# A helical minibinder on the strands of ribosomal protein uS17

The surface covered by this binder was a stretch of β-strands and adjoining loops, with exposed leucine, valine and isoleucine side chains set among charged residues, many of them lysines. It belonged to uS17, a protein of the small ribosomal subunit of Ureaplasma parvum serovar 3.

Target sequence: MERSRRKVLEGLVVSDKMQKTVVVSVETKSKHPIYRKLVISHKKYHAHNDNDDAKVGDLVEITETRPLSATKNWRVSKILERAR

Starting minibinder, 93 residues: SRLKRRIERLNRELAEAIRYADGSRASRLRIRSIVRRAYRLVRADGGVSREVLELADMLLDGGNRLVTMPARDVDDMNARIIILLFMIVRGLN

Backbone model:
């Protein structure tokens, strides 16, 4: 019964250089079947960062929002682990 | 563990270095220095898992490549480096 529920993702902040915005990487890990090496794939999201609270290295939860700009449809909803 | 605390300290140092990274040779060398210190600590410890060793090898490769790669690739490599070190921390006891 939650058909309109906003999407929530977990990821690592990889850039905090913009005011009120962080870049969050949501990653997956796999082993390449042929090369037998660890392969890390990730997708980057631009998320609104109230009061510039989240910083590079923090593990965060981001929640889908209505568009805040042409490229920003997410916000940091909580900081799960601080690097510091 | 002592290794985990040391790597966590380097993770904080790396996060700070990435925050102020500007793609210059000096900033890239600073990041590689942190990467190399983390690599040496992991390799010197006799008790880390094979996955952590594999992540450490990937981390070192990334830090070395960072120094000479085109400027347009630097932001993606910095992101990959901090992700790799984070995963190493999560893989330690």
């Amino acid at each position: 019964m939650e058909r309109s529920r906003r999407k929530v993702l977990e990821g690592l902040v990889v850039s905090d250089k913009m005011q009120k915005t962080v870049v969050v990487s949501v990653e997956t890990k796999s082993k390449h079947p042929i090369y037998r090496k660890l392969v890390i794939s990730h997708k980057k999201y631009h998320a609104h960062n109230d009061n510039d609270d989240a910083k590079v290295g923090d593990l965060v939860e981001i929640t889908e929002t209505r568009p805040l700009s042409a490229t920003k449809n997410w916000r940091v909803s909580k900081i799960l682990e601080r690097a510091r | 563990s002592r290794l985990k605390r040391r790597i966590e300290r380097l993770n904080r140092e790396l996060a700070e270095a990435i925050r102020y990274a500007d793609g210059s040779r000096a900033s890239r060398l600073r990041i590689r220095s942190i990467v190399r210190r983390a690599y040496r600590l992991v390799r010197a410890d006799g008790g880390v898992s094979r996955e952590v060793l594999e992540l450490a090898d990937m981390l070192l490769d990334g830090g070395n490549r960072l120094v000479t790669m085109p400027a347009r690739d630097v932001d993606d490599m910095n992101a990959r480096i901090i992700i790799l070190l984070f995963m190493i921390v999560r893989g330690l006891n």

Structures and outcomes alike were computed by a predictive model, not measured in an assay.

At the start, binder helix 1 lay against target loop residues D16, V56 and A83. Helix 3 paired its glutamates with target K29 and K31 and covered target L38 and I40, while helix 4 crossed the strands around target L12, V14 and H42. Each mutant carried one replacement and was compared with the working design, the best sequence up to that point.

## The contacts of helices 4 and 1

The replacement I82L changed a helix 4 isoleucine that rested on target L12. It was predicted to be advantageous and entered the working design. The leucine still touched L12 and also reached target V14, while neighbouring binder I83 left V14 and met target E27. Moving the branch point one carbon away from the backbone probably suited this hydrophobic patch, and leucine is also generally more comfortable in a helix.

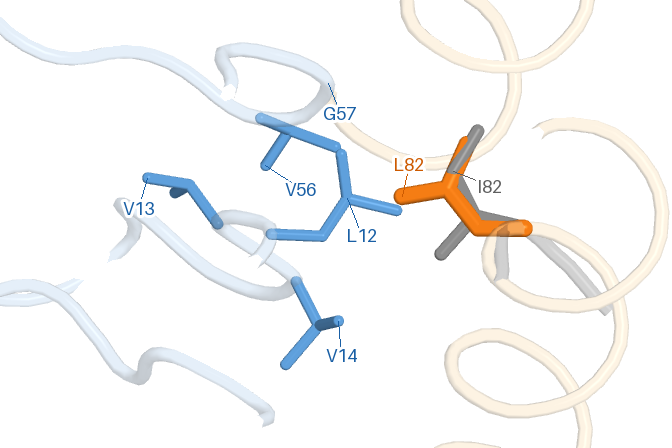
Binder I82L, with the old side chain in gray, the new one in orange, and target residues including L12 and V14 in blue. Only one of the repeated predictions is pictured each time, with dashes for its possible hydrogen bonds; the text follows the consensus of the predictions, so the two can differ.

On helix 1, N11Y replaced an asparagine that had no lasting contact with the target. This mutant ranked far higher and became the working design. The tyrosine hydrogen-bonded to the backbone of target G57 and lay against both G57 and target A83. Elsewhere, binder R19 settled against target K55 and binder E54 against target L38, although binder L82 lost target L12. The long aromatic side chain apparently bridged a gap that asparagine could not.

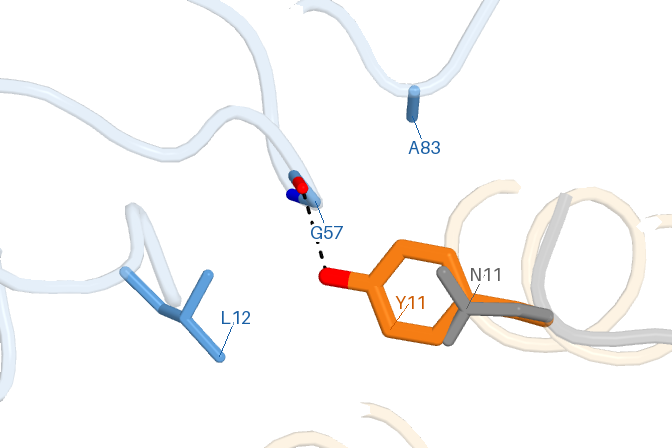
Binder N11Y beside target L12, G57 and A83.

R80M put methionine in place of a helix 4 arginine that only grazed target I40. By the model, the mutant was less likely to bind, and arginine stayed. The methionine found target H32 and Y35, and binder M58 also reached Y35. However, binder E51 and E54 lost their salt bridges to target K29 and K31, and E54 lost its hydrogen bond to the target L38 backbone. The new packing seems to have been a poor exchange for the polar contacts of helix 3.

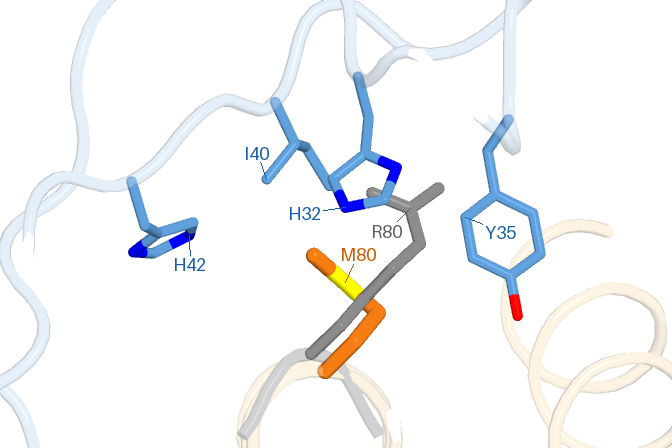
Binder R80M with target H32, Y35, I40 and H42.

Y11L exchanged the binder tyrosine lying on target G57 and A83 for leucine. The replacement was predicted to be very damaging and was dropped. Leucine made no persistent contact, and binder R19 came away from target K55 and V56, although binder L82 regained target L12. Since neither asparagine nor leucine engaged the target, this site probably needed the reach of tyrosine, its ring or its hydroxyl, and these mutants did not separate those contributions.

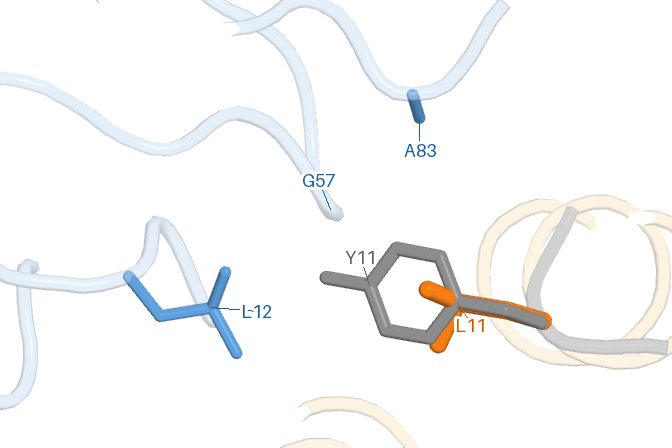
Binder Y11L beside target L12, G57 and A83.

L82Y placed a tyrosine where the binder's leucine touched target V14. The mutant ranked far lower, so leucine was retained. The model could not place this binder on the target reliably, which left no new contacts to interpret. A site that accommodated isoleucine and preferred leucine may have been too tight for a large, rigid ring.

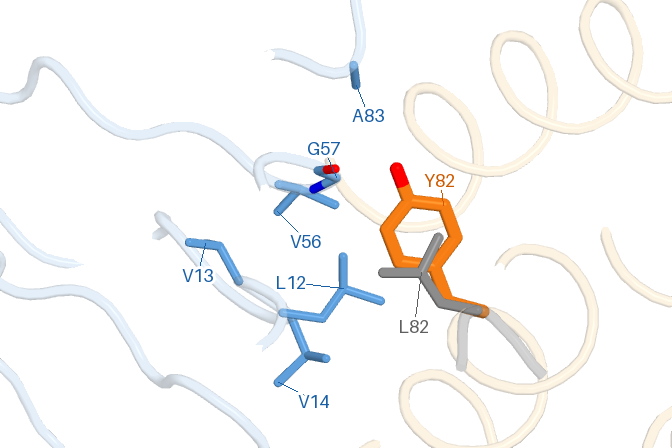
Binder L82Y among target L12, V13, V14, V56, G57 and A83.

## Helix 2 and the interface arginines

A26R introduced a long, charged side chain on helix 2, where the alanine had no regular partner on the target. It was predicted to be tolerated, with no clear gain, and was not carried forward. The arginine also stayed clear of the target, presumably the reason so large a chemical change mattered so little.

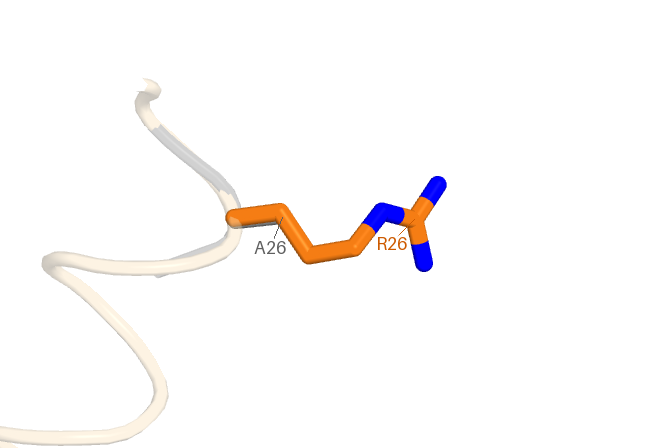
Binder A26R, with no target residue near enough to be drawn.

R19Y replaced the helix 1 arginine that formed a salt bridge with target D16 and lay along target K55 and V56, close to the lysine's like charge. The model made this mutant far less likely to bind, and it was set aside. Tyrosine still touched D16, but the salt bridge and the contacts with K55 and V56 were gone. Any relief from repulsion was apparently small beside those losses.

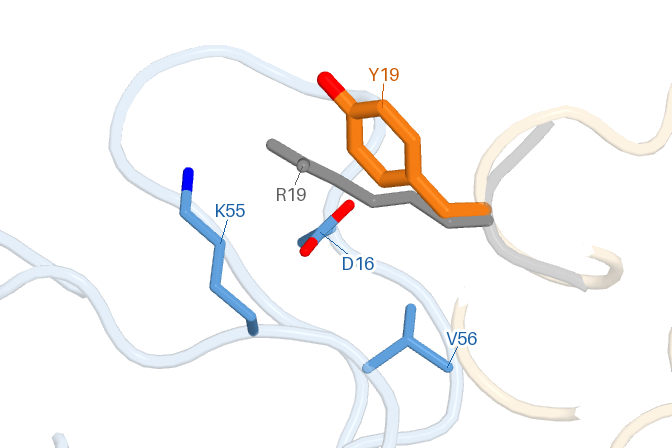
Binder R19Y next to target D16, K55 and V56.

R80F put an aromatic ring at the binder position where arginine brushed target I40. It was predicted to be harmful and was not kept. Phenylalanine found no stable partner, binder R19 slipped off target K55, and the helix 3 salt bridges to target K29 and K31 disappeared. Both hydrophobic replacements of R80 had cost those same bridges, suggesting that the arginine helped set the binder's orientation despite its light direct contact.

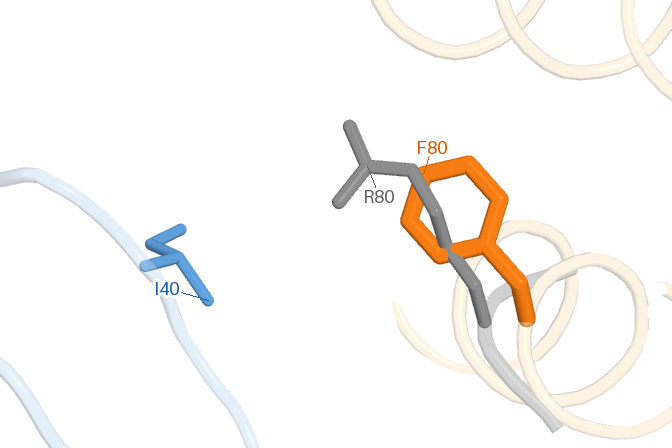
Binder R80F near target I40.

With R19I, a short, branched side chain took the place of the binder arginine that met target D16, K55 and V56. This mutant ranked far below the working design, which stood unchanged. No dependable arrangement of the complex emerged. Isoleucine cannot form an ion pair with D16, a plausible cause, though one inferred from chemistry alone.

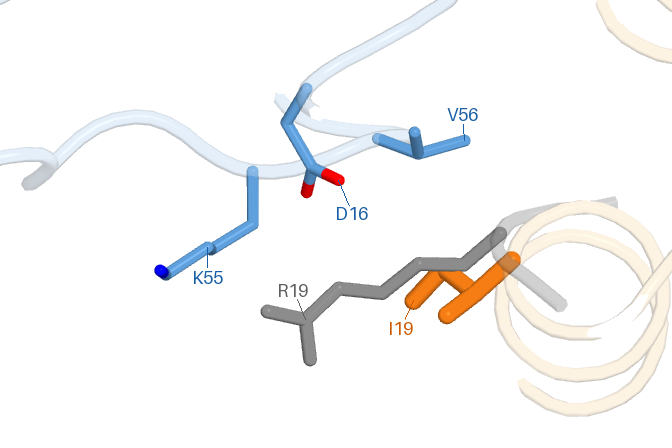
Binder R19I laid onto the earlier design's pose, with target D16, K55 and V56.

## Helix 4 across the strands

F86H changed a binder phenylalanine that sat on target L12 and L59. The replacement was predicted to be helpful and joined the working design. Histidine kept both leucine contacts and added a hydrogen bond to target E81. Binder I83 also reached L12, binder D76 traded its salt bridge with target K44 for a hydrogen bond to target H42, and binder R19 no longer packed against target K55. A polar ring probably suited this border of the hydrophobic patch, where it could cover the leucines and also engage a carboxylate.

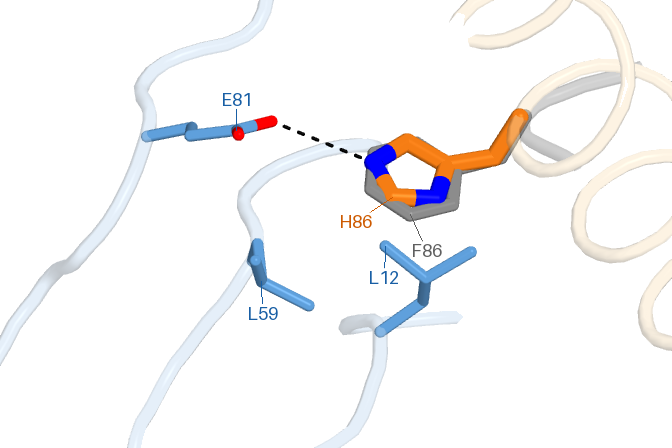
Binder F86H with target L12, L59 and E81.

I83Y enlarged a binder residue nestled among target L12, E27 and H42. The mutant ranked lower, and isoleucine remained. Tyrosine held on to L12 and E27 but touched target I40 instead of H42. Around it, binder L82 lost target V14, binder M87 lost I40, and binder D76 swung from H42 back to target K44. Changes spread along the helix in this way suggested that the ring disturbed how its neighbours were seated.

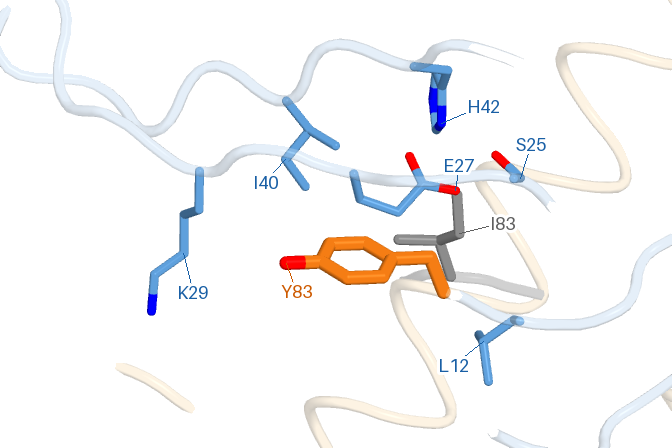
Binder I83Y amid target L12, S25, E27, K29, I40 and H42.

A79K substituted lysine for the small binder alanine lying against target V14. By the model, binding became much less likely, and the replacement was discarded. The lysine still touched V14 but brought its positive charge near target K44. Binder D76 paired with K44 and binder L82 met target G57, whereas binder E51 lost its bridge to target K29 and binder E54 lost its hold on target L38. Repulsion, added bulk or both could have been responsible.

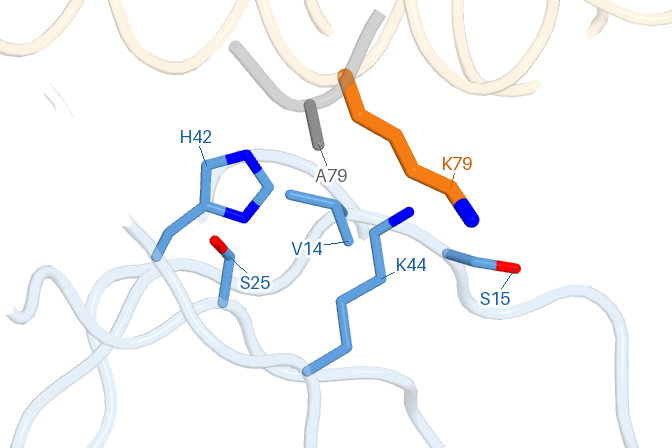
Binder A79K near target V14, S15, S25, H42 and K44.

D76Q replaced the binder aspartate that hydrogen-bonded to target H42 with a longer, neutral amide. It was predicted to be damaging, so the aspartate was kept. Glutamine made only glancing contact with target H42 and K44. Aspartate had engaged one or the other in different designs, and a short, negatively charged side chain probably fitted that pair better.

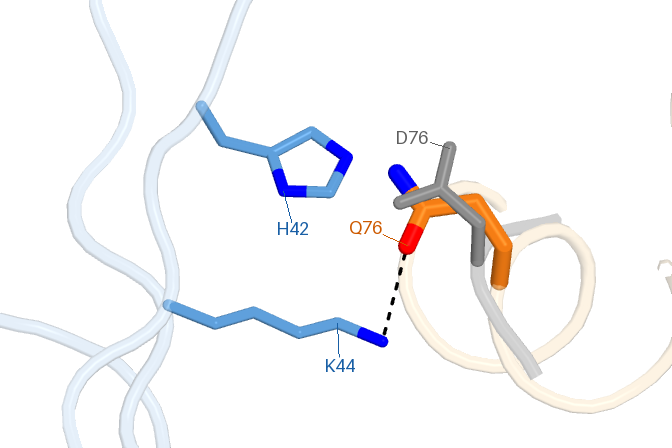
Binder D76Q beside target H42 and K44.

## Helix 2 and the polar rim

L29M altered a helix 2 leucine that made no consistent contact with the target. The replacement was predicted to be harmless but offered no advantage, and the working design kept leucine. Methionine did not engage the target either. As with binder position 26, this site seemed to lie outside the interface.

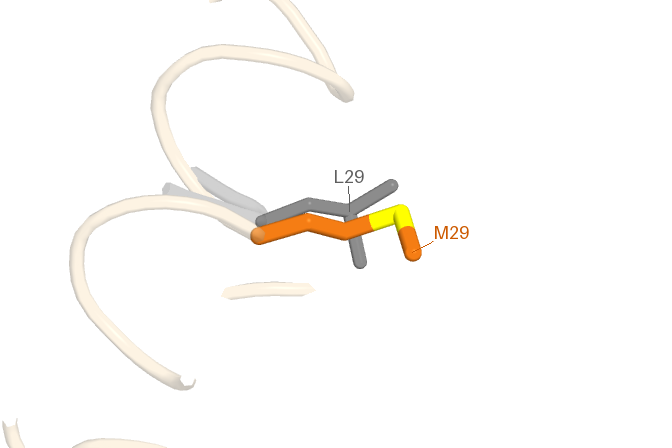
Binder L29M, with no target residue close enough to show.

H86A removed the binder ring that covered target L12 and L59 and hydrogen-bonded to target E81. The mutant ranked lower and was not adopted. Alanine just skimmed L12 and reached neither L59 nor E81, while binder D76 moved from target H42 to K44. Taken together, the residues tried here suggested that the site rewarded both ring packing and a hydrogen bond, which only histidine supplied together.

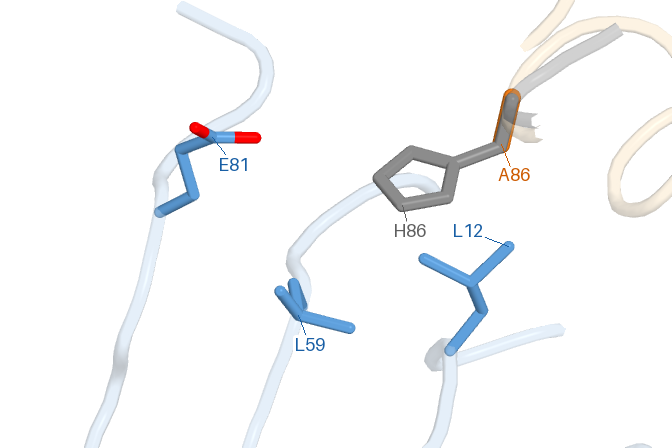
Binder H86A with target L12, L59 and E81.

R19L put leucine in place of the binder arginine that bridged to target D16 and leaned on target V56, still near target K55. It was predicted to be severely harmful, and arginine was retained. The model gave no trustworthy placement of the binder, so contacts could not explain the result. Tyrosine, isoleucine and leucine had all fared very poorly despite their different shapes, which pointed to arginine's charge and reach as the likely requirements.

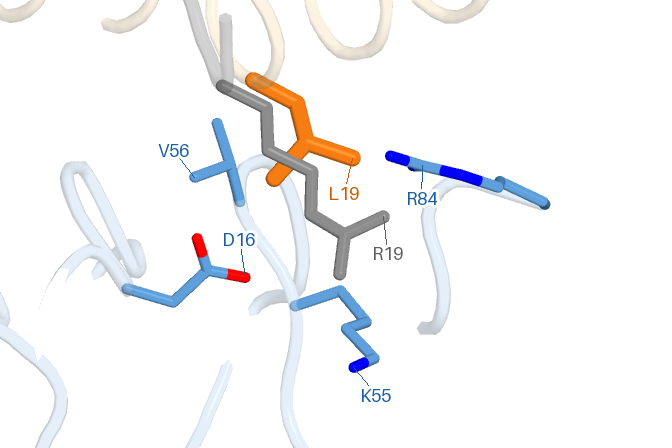
Binder R19L near target D16, K55, V56 and R84.

## The whole interface

The best design combined I82L, N11Y and F86H. It ranked far higher than the starting binder, and its interface was predicted with confidence.

Final sequence: SRLKRRIERLYRELAEAIRYADGSRASRLRIRSIVRRAYRLVRADGGVSREVLELADMLLDGGNRLVTMPARDVDDMNARILILLHMIVRGLN

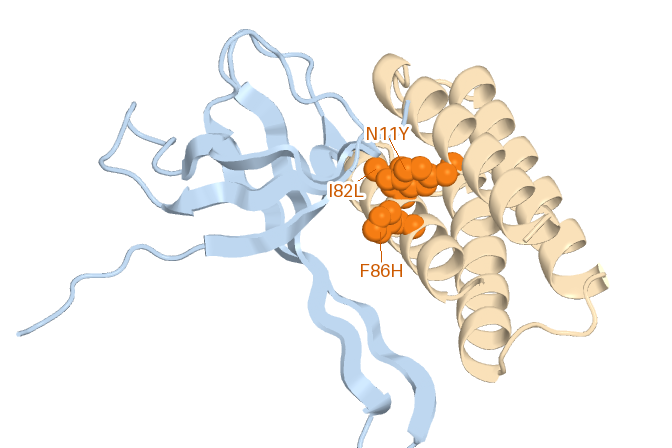
The final complex, with the target in pale blue, the binder in pale orange and the side chains that differ from the start as orange spheres.

On binder helix 1, the predictions favored tyrosine at position 11, reaching the target G57 backbone and A83, and arginine at 19, paired with target D16. On helix 4 they favored compact aliphatic residues over target L12 and V14: alanine at 79, leucine at 82 and isoleucine at 83. Polar side chains were preferred around those, with aspartate at 76 for target H42 or K44 and histidine at 86 for target L12, L59 and E81. Arginine was preferred at 80, where it hydrogen-bonded to the target I40 backbone in the final model.

Binder E51 and E54 were never replaced, but one or both of their salt bridges to target K29 and K31 vanished in several lower-ranked mutants, so they looked worth preserving. The helix 2 replacements made little difference. The predictions disfavored tyrosine at binder positions 82 and 83, lysine at 79 near target K44, uncharged substitutes at 19, 76 and 80, and side chains at 11 and 86 too short to reach their partners.